Tuning a nanobody against an SOS response-associated peptidase

The target is an SOS response-associated peptidase from Alkalibacillus, or possibly one domain of it: MCGRFTLTVGPDMLAKRFEPDGTIAWEPSYNVAPTQDVIAVVNDGEQNRIGQMSWGLIPSWAKDESMRHNMINARLETADQKPSYKKLLAKRRCLIVADSFYEWMKIDGQKQPVRIYSPDQELFTFAGLWDRWQTEAGEKVTCTILTKEANDDMAEIHHRMPVMLRADQEQEWINFAQQDASDMKDWLYTQKDLPLTYDVVSTYVNNPKHNDPSCIDPVNL

The starting binder is a 123-residue nanobody: QVQLQESGGGLVQAGGSLRLSCTASGRTSILKVTGWFRQAPGKEREFVATVRLLTGRTDYADSVKGRFTISRDNAKNTVYLQMNSLKPEDTAVYYCAAKKIITGRGEEAYDYWGQGTQVTVSS

Modelled complex:
């Protein structure tokens, strides 16, 4: 389960990394939580587009927002078989931009937060799915993060891990011409994982309203 | 930044036991995984065992499962390899290795290496 992450860079870094056509508003965040806005990248068949999406998928056919709290993650293992995800895996893939994510490890009977990041890539992306939901006030664009069973390296932290992409994999994930759900699922399983490490951080991060650099300060147990 | 020093190697008869130690010095707080590799004469270096320093989770090569036990003492920055029921084919130079990342299973993932300690098992 990936339920909290960081994106601590400003718009200039996002532009340099993803080369967007438009202006993007983003305030650095040390504690991005479900239902908050996230930075996402899609390809529309002509170019990449970067913008904000609301985290917690509301499918286009939904009657209300009630499902979103259970749709912050989608399981890659079954996404090509689930009605909620199959068409999105085929046609509405996105990159969700981050520089680290949190997990809570059980250590000595206590849940201890750790911040997981890659020494190879300051910015990385989660493989995500997105949809549009129509309301009387306009459309709402929402997303979910794909997850998979943790590999042996991550299993000490948590039994699930987000599907993460290297920079050289990102364009193929959002390639508009690729529209087969099973092919995209299989493609993800053939990609090598990012190198990862972690810092143990204080439980200060547990409260999602805490959004300052002390959330990522390493601590010793 | 980090130095690793092995100790405890030597000569032992088949069926005997030996305990290797690996003590880390320097910036040891950056280490995530410590383990042992071994290289017999004329052979490629091979994985023996690892321990995850925060959790104590271990992993072993099939050839040593049930006979070798890896453990850590974080207060002493030391990792131990208890080797029981030793066989002549366990004869090798044993290297302590440590890495700053949690990912990667091959030698290339390991940042720091000791000089090695000789273990010789006589028949």
């Amino acid at each position: 389960m990936c339920g909290r992450f960081t994106l601590t860079v400003g718009p200039d870094m996002l532009a340099k990394r993803f080369e967007p056509d438009g202006t993007i508003a983003w305030e650095p965040s040390y504690n991005v939580a479900p239902t908050q806005d996230v930075i996402a990248v899609v390809n529309d068949g002509e170019q990449n587009r970067i913008g904000q999406m609301s985290w917690g998928l509301i499918p286009s056919w939904a009657k209300d927002e009630s499902m979103r709290h259970n749709m912050i993650n989608a399981r890659l293992e079954t996404a090509d078989q689930k009605p909620s995800y199959k068409k999105l895996l085929a046609k509405r893939r996105c990159l969700i931009v981050a520089d680290s994510f949190y997990e809570w490890m059980k250590i000595d009977g206590q849940k201890q937060p750790v911040r997981i990041y890659s020494p190879d890539q300051e910015l990385f992306t989660f493989a995500g799915l997105w949809d549009r939901w129509q309301t009387e006030a306009g459309e709402k664009v929402t997303c979910t993060i794909l997850t998979k069973e943790a590999n042996d390296d991550m299993a000490e932290i948590h039994h699930r891990m987000p599907v993460m992409l290297r920079a050289d994999q990102e364009q193929e994930w959002i390639n508009f011409a690729q529209q087969d759900a099973s092919d995209m699922k299989d493609w993800l399983y053939t990609q090598k994982d990012l190198p990862l490490t972690y810092d143990v951080v204080s439980t200060y991060v547990n409260n999602p309203k805490h959004n300052d650099p002390s959330c990522i300060d390493p601590v010793n147990l | 930044q980090v130095q690793l020093q092995e100790s405890g190697g030597g000569l032992v008869q088949a069926g005997g036991s030996l305990r290797l130690s690996c003590t880390a010095s320097g910036r040891t707080s950056i280490l995530k995984v410590t383990g042992w590799f071994r290289q017999a004469p004329g052979k490629e270096r091979e994985f023996v065992a690892t321990v995850r320093l925060l959790t104590g989770r271990t992993d072993y090569a099939d050839s040593v499962k049930g006979r070798f036990t890896i453990s850590r003492d974080n207060a002493k920055n030391t990792v131990y390899l208890q080797m029981n029921s030793l066989k002549p084919e366990d004869t090798a130079v044993y290297y302590c290795a440590a890495k700053k990342i949690i990912t990667g299973r091959g030698e290339e993932a390991y940042d720091y290496w000791g000089q090695g300690t000789q273990v010789t098992v006589s028949s």

The site combines a target strand, T197 to V200, and the loop leading into it with an acidic patch around D153 and E156. The nanobody's CDR3 lies along target residues P195 to Y198, CDR2 meets the acidic patch and Y198, and CDR1 also reaches Y198. Numbering is sequential along each chain and follows no antibody scheme.

Every structure and outcome here is computed, and none comes from an experiment. Each mutant is built on and compared with the reference, meaning the best design so far.

In the starting nanobody, T55 hydrogen-bonds to the target's E156, I101 rests on P119 and T197, and I102 contacts L196 and Y198. Does T55I/I101V/I102S improve, impair or maintain binding? It likely impairs it severely, and no reliable pose emerges. Losing a hydrogen-bonding hydroxyl and trimming two hydrophobic side chains could each contribute.

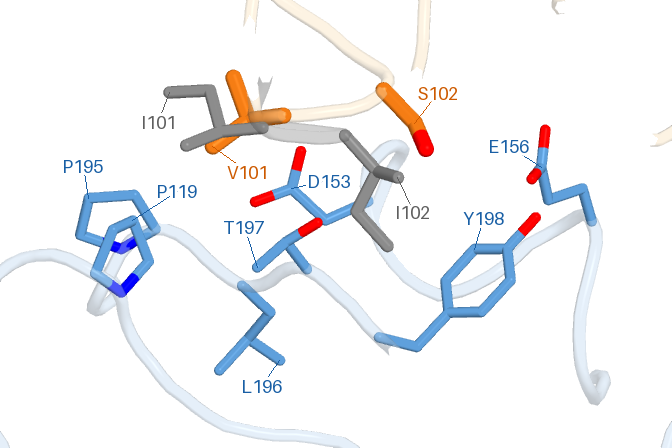
I102S and I101V, with old side chains in gray, new ones in orange, and target residues including P119, L196 and Y198 in blue. Throughout, dashed lines are the polar contacts of just the one model drawn; the description keeps to bonds found in a majority of the models.

Is R52D/L54I/I102R a gain-of-affinity combination? Besides I102, it replaces the binder's R52, which forms salt bridges with target D153 and E156, and L54, which leans on target M105, I107 and Y198. No, predicted affinity falls sharply. The nanobody cannot be placed with confidence, but an aspartate facing two acidic residues would plausibly be repelled.

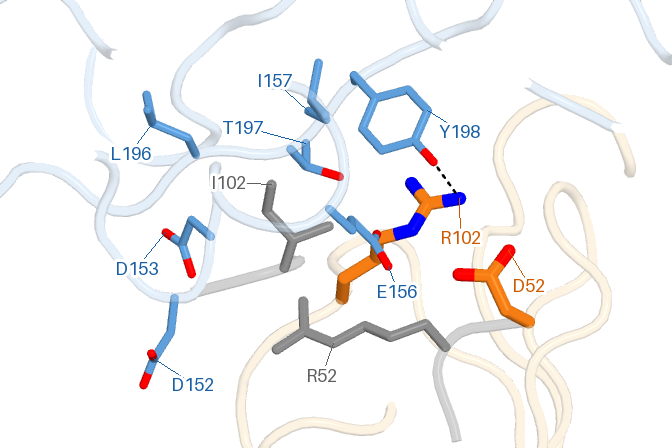
I102R and R52D near target D153, E156, L196 and Y198.

How does R52N/L54M/I101L fare, changing the binder residues that face target E156, Y198 and P119, respectively? It is predicted to fare far worse than the reference, with no dependable pose. Asparagine cannot keep arginine's salt bridges, though either hydrophobic swap may also fit badly.

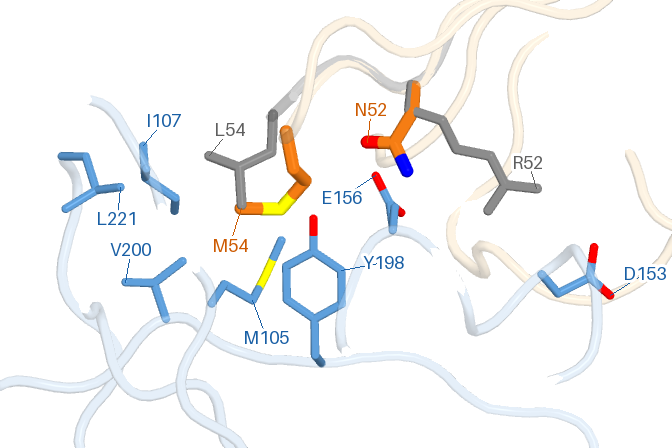
L54M and R52N, overlaid on the reference pose, near target M105, D153, E156 and Y198.

The binder's R105 only grazes target D152 and D153, while L54 and T55 engage Y198 and E156. What does L54I/T55P/R105K do to binding? It likely weakens it greatly. The new contacts are uncertain, but proline removes the hydroxyl that bonds to E156 and may distort CDR2.

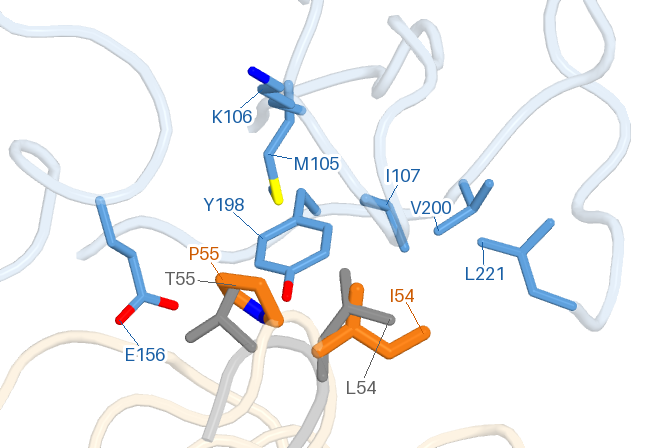
L54I and T55P beside target M105, I107, E156 and Y198.

In CDR3, I102 and T103 hydrogen-bond to the backbone of target L196, and the G104 backbone bonds to target D153. Does I102Y/T103S/G104S raise affinity? No, the prediction is a large loss, without a trustworthy pose. Altering three consecutive residues may disturb the loop shape that aligns those bonds.

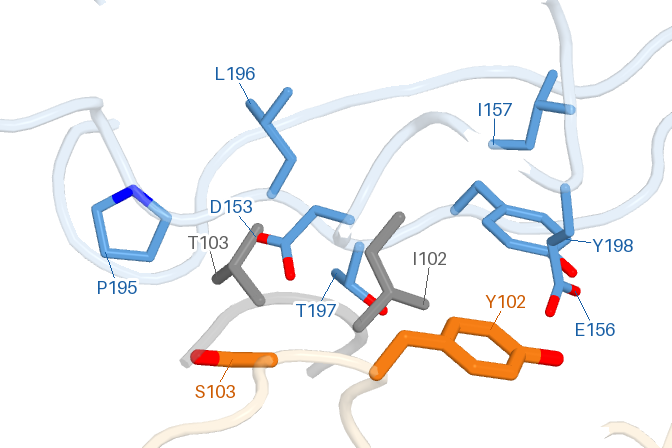
I102Y and T103S with target D153, P195, L196 and Y198.

The binder's S29 has no steady partner, K32 lies against target Y198 and bonds to its backbone, and the K100 backbone bonds to target T197. How does S29D/K32R/K100I compare with the reference? It fares better in the prediction and becomes the new reference.

R32 keeps the bond to Y198 and adds a salt bridge to target D199. I100 keeps the T197 bond and touches target P119, while D29 still has no steady contact. Elsewhere, the binder's R57 and I101 gain packing, while R52 and L54 lose some contacts. The new salt bridge is an attractive explanation, but the three changes cannot be separated.

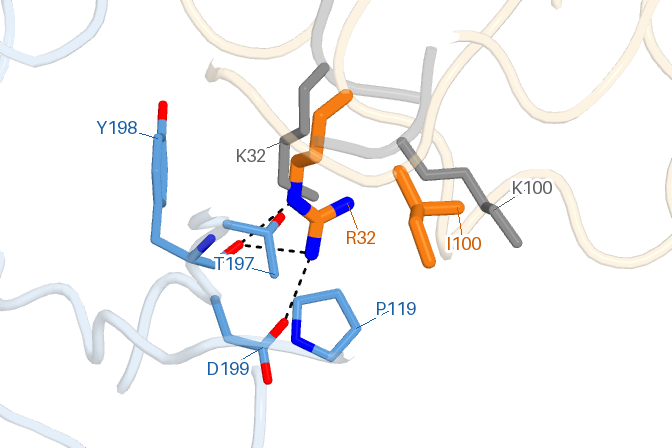
K32R and K100I with target P119, T197, Y198 and D199.

The binder's T103 now nestles among target D153, M154 and L196, bonding to the L196 backbone. Does T103G help binding, hurt it or leave it alone? It likely hurts badly, and the pose becomes uncertain. Glycine removes the whole side chain, probably leaving a gap and a floppier loop.

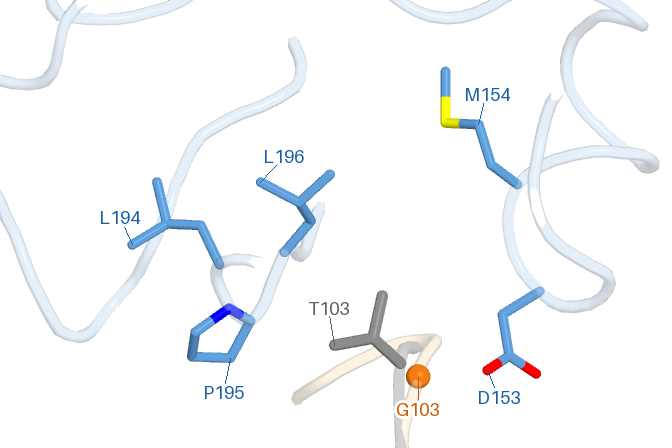
T103G beside target D153, M154 and L196.

Is I101W, at a binder position resting on target P119, P195 and L196, a gain-of-affinity substitution? No, modelled affinity drops steeply. No convincing complex is predicted, perhaps because tryptophan is too bulky for a surface framed by two rigid prolines.

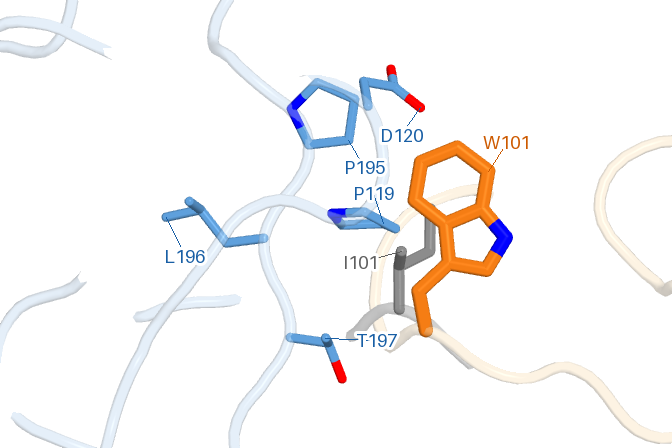
I101W near target P119, P195 and L196.

The binder's R32 pairs with target D199, L54 touches Y198, and T103 bonds to L196. How does R32N/L54T/T103G fare? Its predicted binding is far worse, with no settled pose. T103G is damaging alone, so this mutant says little about the other two changes.

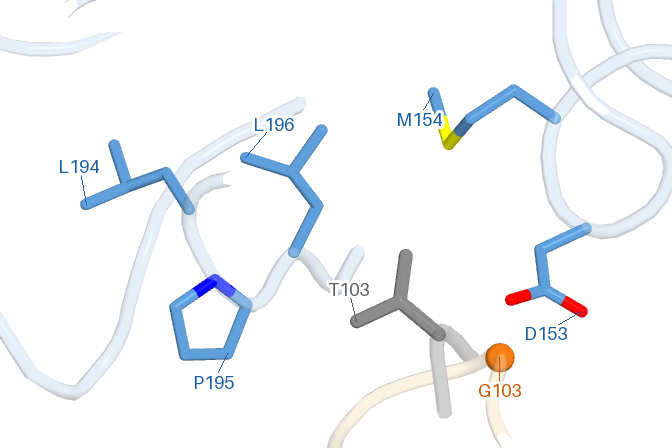
T103G, overlaid on the reference pose, with target D153, M154 and L196.

Does R52K/L54Y/T103I strengthen, weaken or preserve binding? The outgoing residues meet target D153 and E156, Y198, and the surface around L196, respectively. It likely weakens it greatly, leaving the contacts unresolved. Lysine keeps the charge but not arginine's hydrogen-bonding geometry, and the two larger side chains may crowd the interface.

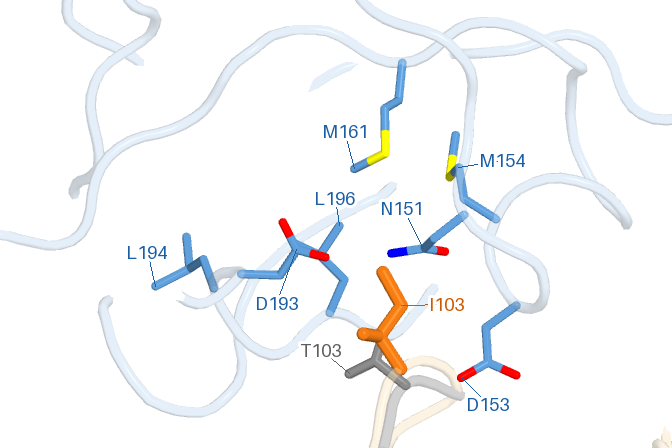
T103I among target D153, M154, L194 and L196.

The binder's R57 bonds to the backbone of target D152 and lies against E156, while L54 and I100 touch target Y198 and P119. Does L54A/R57G/I100V increase affinity? No, computed affinity is much lower. A54 and G57 only brush the target, and V100 keeps the T197 backbone bond but loses P119. The shorter side chains probably leave too much surface uncovered.

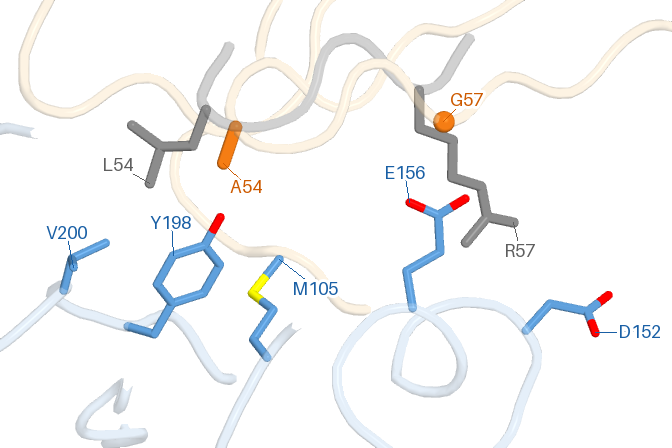
L54A and R57G with target M105, D152, E156 and Y198.

How does I100R fare, given that the binder's I100 touches target P119 and bonds through its backbone to T197? It is predicted to fare better, and it joins S29D and K32R in the reference. R100 keeps the backbone bond and gives up the P119 contact, so the contacts do not explain the gain. Added positive charge near an acidic site is one possibility.

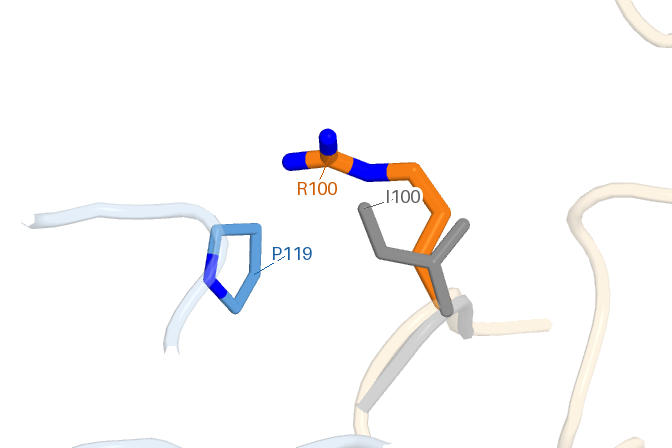
I100R beside target P119.

The binder's T103 still sits against target D153, M154 and L196. Does T103V improve, impair or maintain binding? It likely impairs it. V103 has the same neighbors and a backbone-to-backbone bond with L196, while the binder's R57 loses its bond to target D152. Valine is nearly threonine's shape, which suggests that the hydroxyl matters.

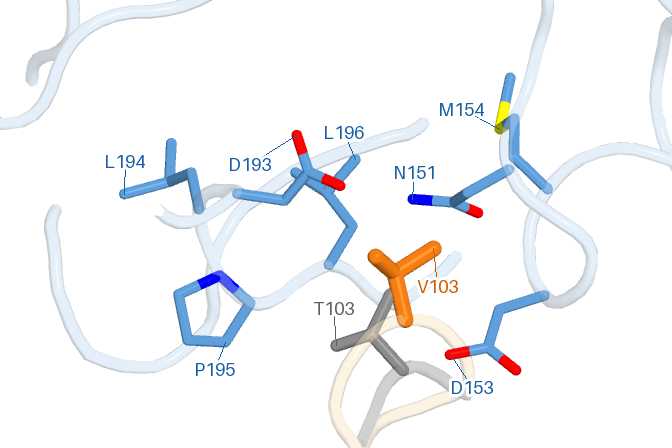
T103V among target D153, M154, P195 and L196.

In the reference, R52 and R105 form salt bridges with target E156 and D153, respectively, and I101 covers target P119, P195 and L196. Is R52L/I101V/R105K a gain in affinity? No, a large loss is expected. L52 touches E156 and Y198 but cannot pair charges, V101 loses P195, and K105 keeps its salt bridge. The binder's T55 also lets go of E156. Although R57 picks up a salt bridge there, it may not make up for the lost bonds and packing.

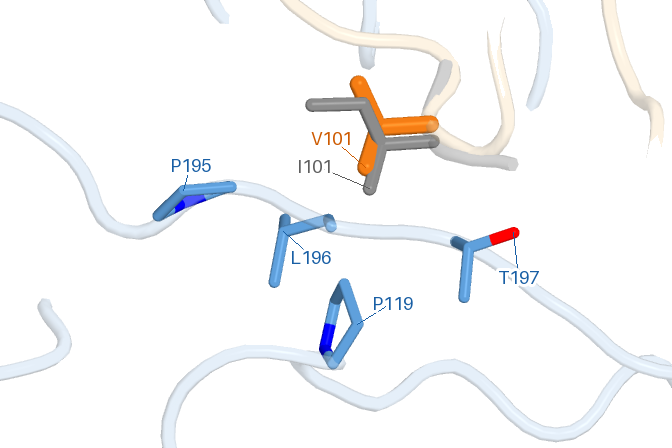
I101V with target P119, P195, L196 and T197.

The binder's T55 both touches and hydrogen-bonds to target E156. How does T55H compare with the reference? It fares worse in the model. H55 still bonds to E156, adds a bond to target Y198 and reaches M105, while the binder's R57 trades its D152 bond for a salt bridge with E156. The contacts offer no clear explanation, though fitting the ring may strain CDR2.

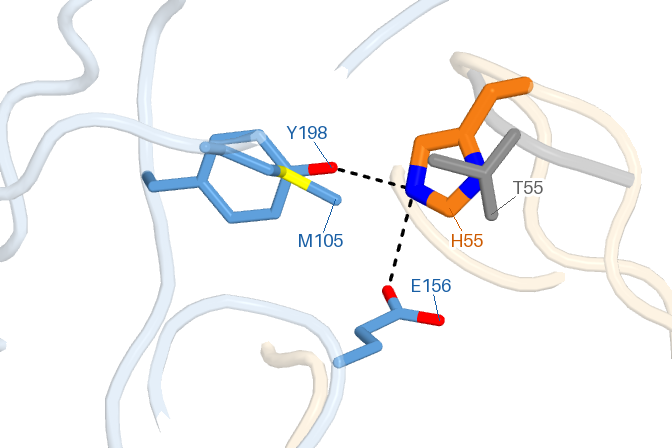
T55H beside target M105, E156 and Y198.

The reference's L54 lies against target I107, Y198 and V200, its R57 bonds to D152, and its R100 backbone bonds to T197. What does L54G/R57K/R100K do to binding? It likely impairs it severely. K100 retains the backbone bond, but G54 and K57 hardly reach the target. Losing leucine's hydrophobic surface and arginine's reach may both be costly.

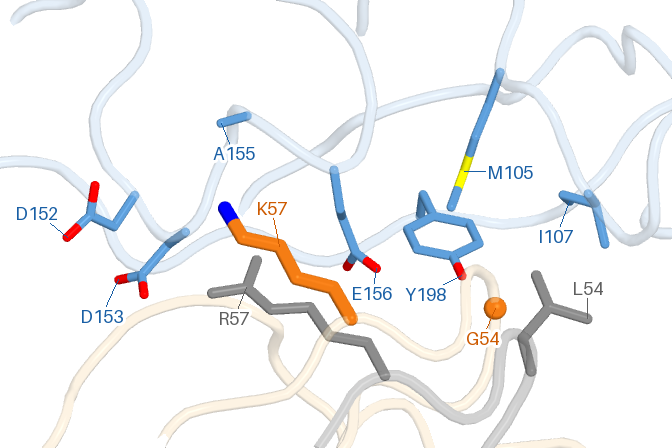
L54G and R57K near target I107, D152, E156 and Y198.

The binder's I102 contacts target M154 and Y198 and pairs backbones with L196. Is I102Y a gain-of-affinity substitution? No, predicted affinity is far lower. Y102 keeps the backbone bond and Y198, but leaves M154 for target D153 and I157 and bonds to E156. The binder's R52 loses its bond to the D153 backbone. The larger ring probably intrudes on the acidic patch, at a cost its new contacts do not repay.

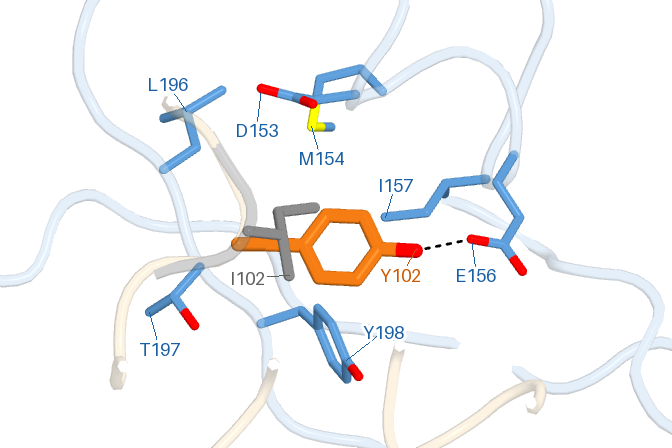
I102Y among target D153, M154, E156, I157 and Y198.

The best design overall carries S29D/K32R/K100R relative to the start, and its interface is predicted with confidence: QVQLQESGGGLVQAGGSLRLSCTASGRTDILRVTGWFRQAPGKEREFVATVRLLTGRTDYADSVKGRFTISRDNAKNTVYLQMNSLKPEDTAVYYCAAKRIITGRGEEAYDYWGQGTQVTVSS

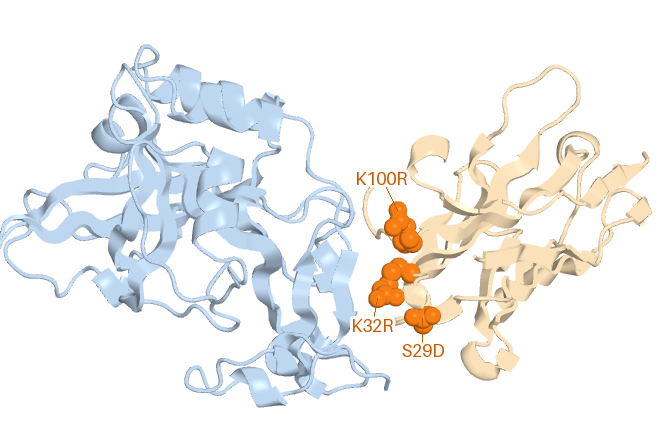
The final complex, with the target in pale blue, the binder in pale orange and the changed side chains as orange spheres.

For this target, the predictions favor a CDR3 that hydrogen-bonds to target L196, T197 and D153 through binder positions 100 to 104. They prefer medium-sized hydrophobic isoleucines at 101 and 102, facing the target's prolines, M154 and Y198, and a small, hydroxyl-bearing threonine at 103. Arginine outperforms isoleucine at 100, although only its backbone makes a steady contact.

Around that core, the favored design meets the target's D152, D153, E156 and D199 with arginines at 32, 52, 57 and 105 and a compact threonine at 55, while leucine at 54 covers target I107, Y198 and V200. Support for those four arginines and the leucine comes from contacts and combined changes, so it is less direct. The predictions argue against large aromatics at 101 or 102, glycine or valine at 103, histidine at 55, and combinations that strip CDR2 of its positive charge or hydrophobic bulk.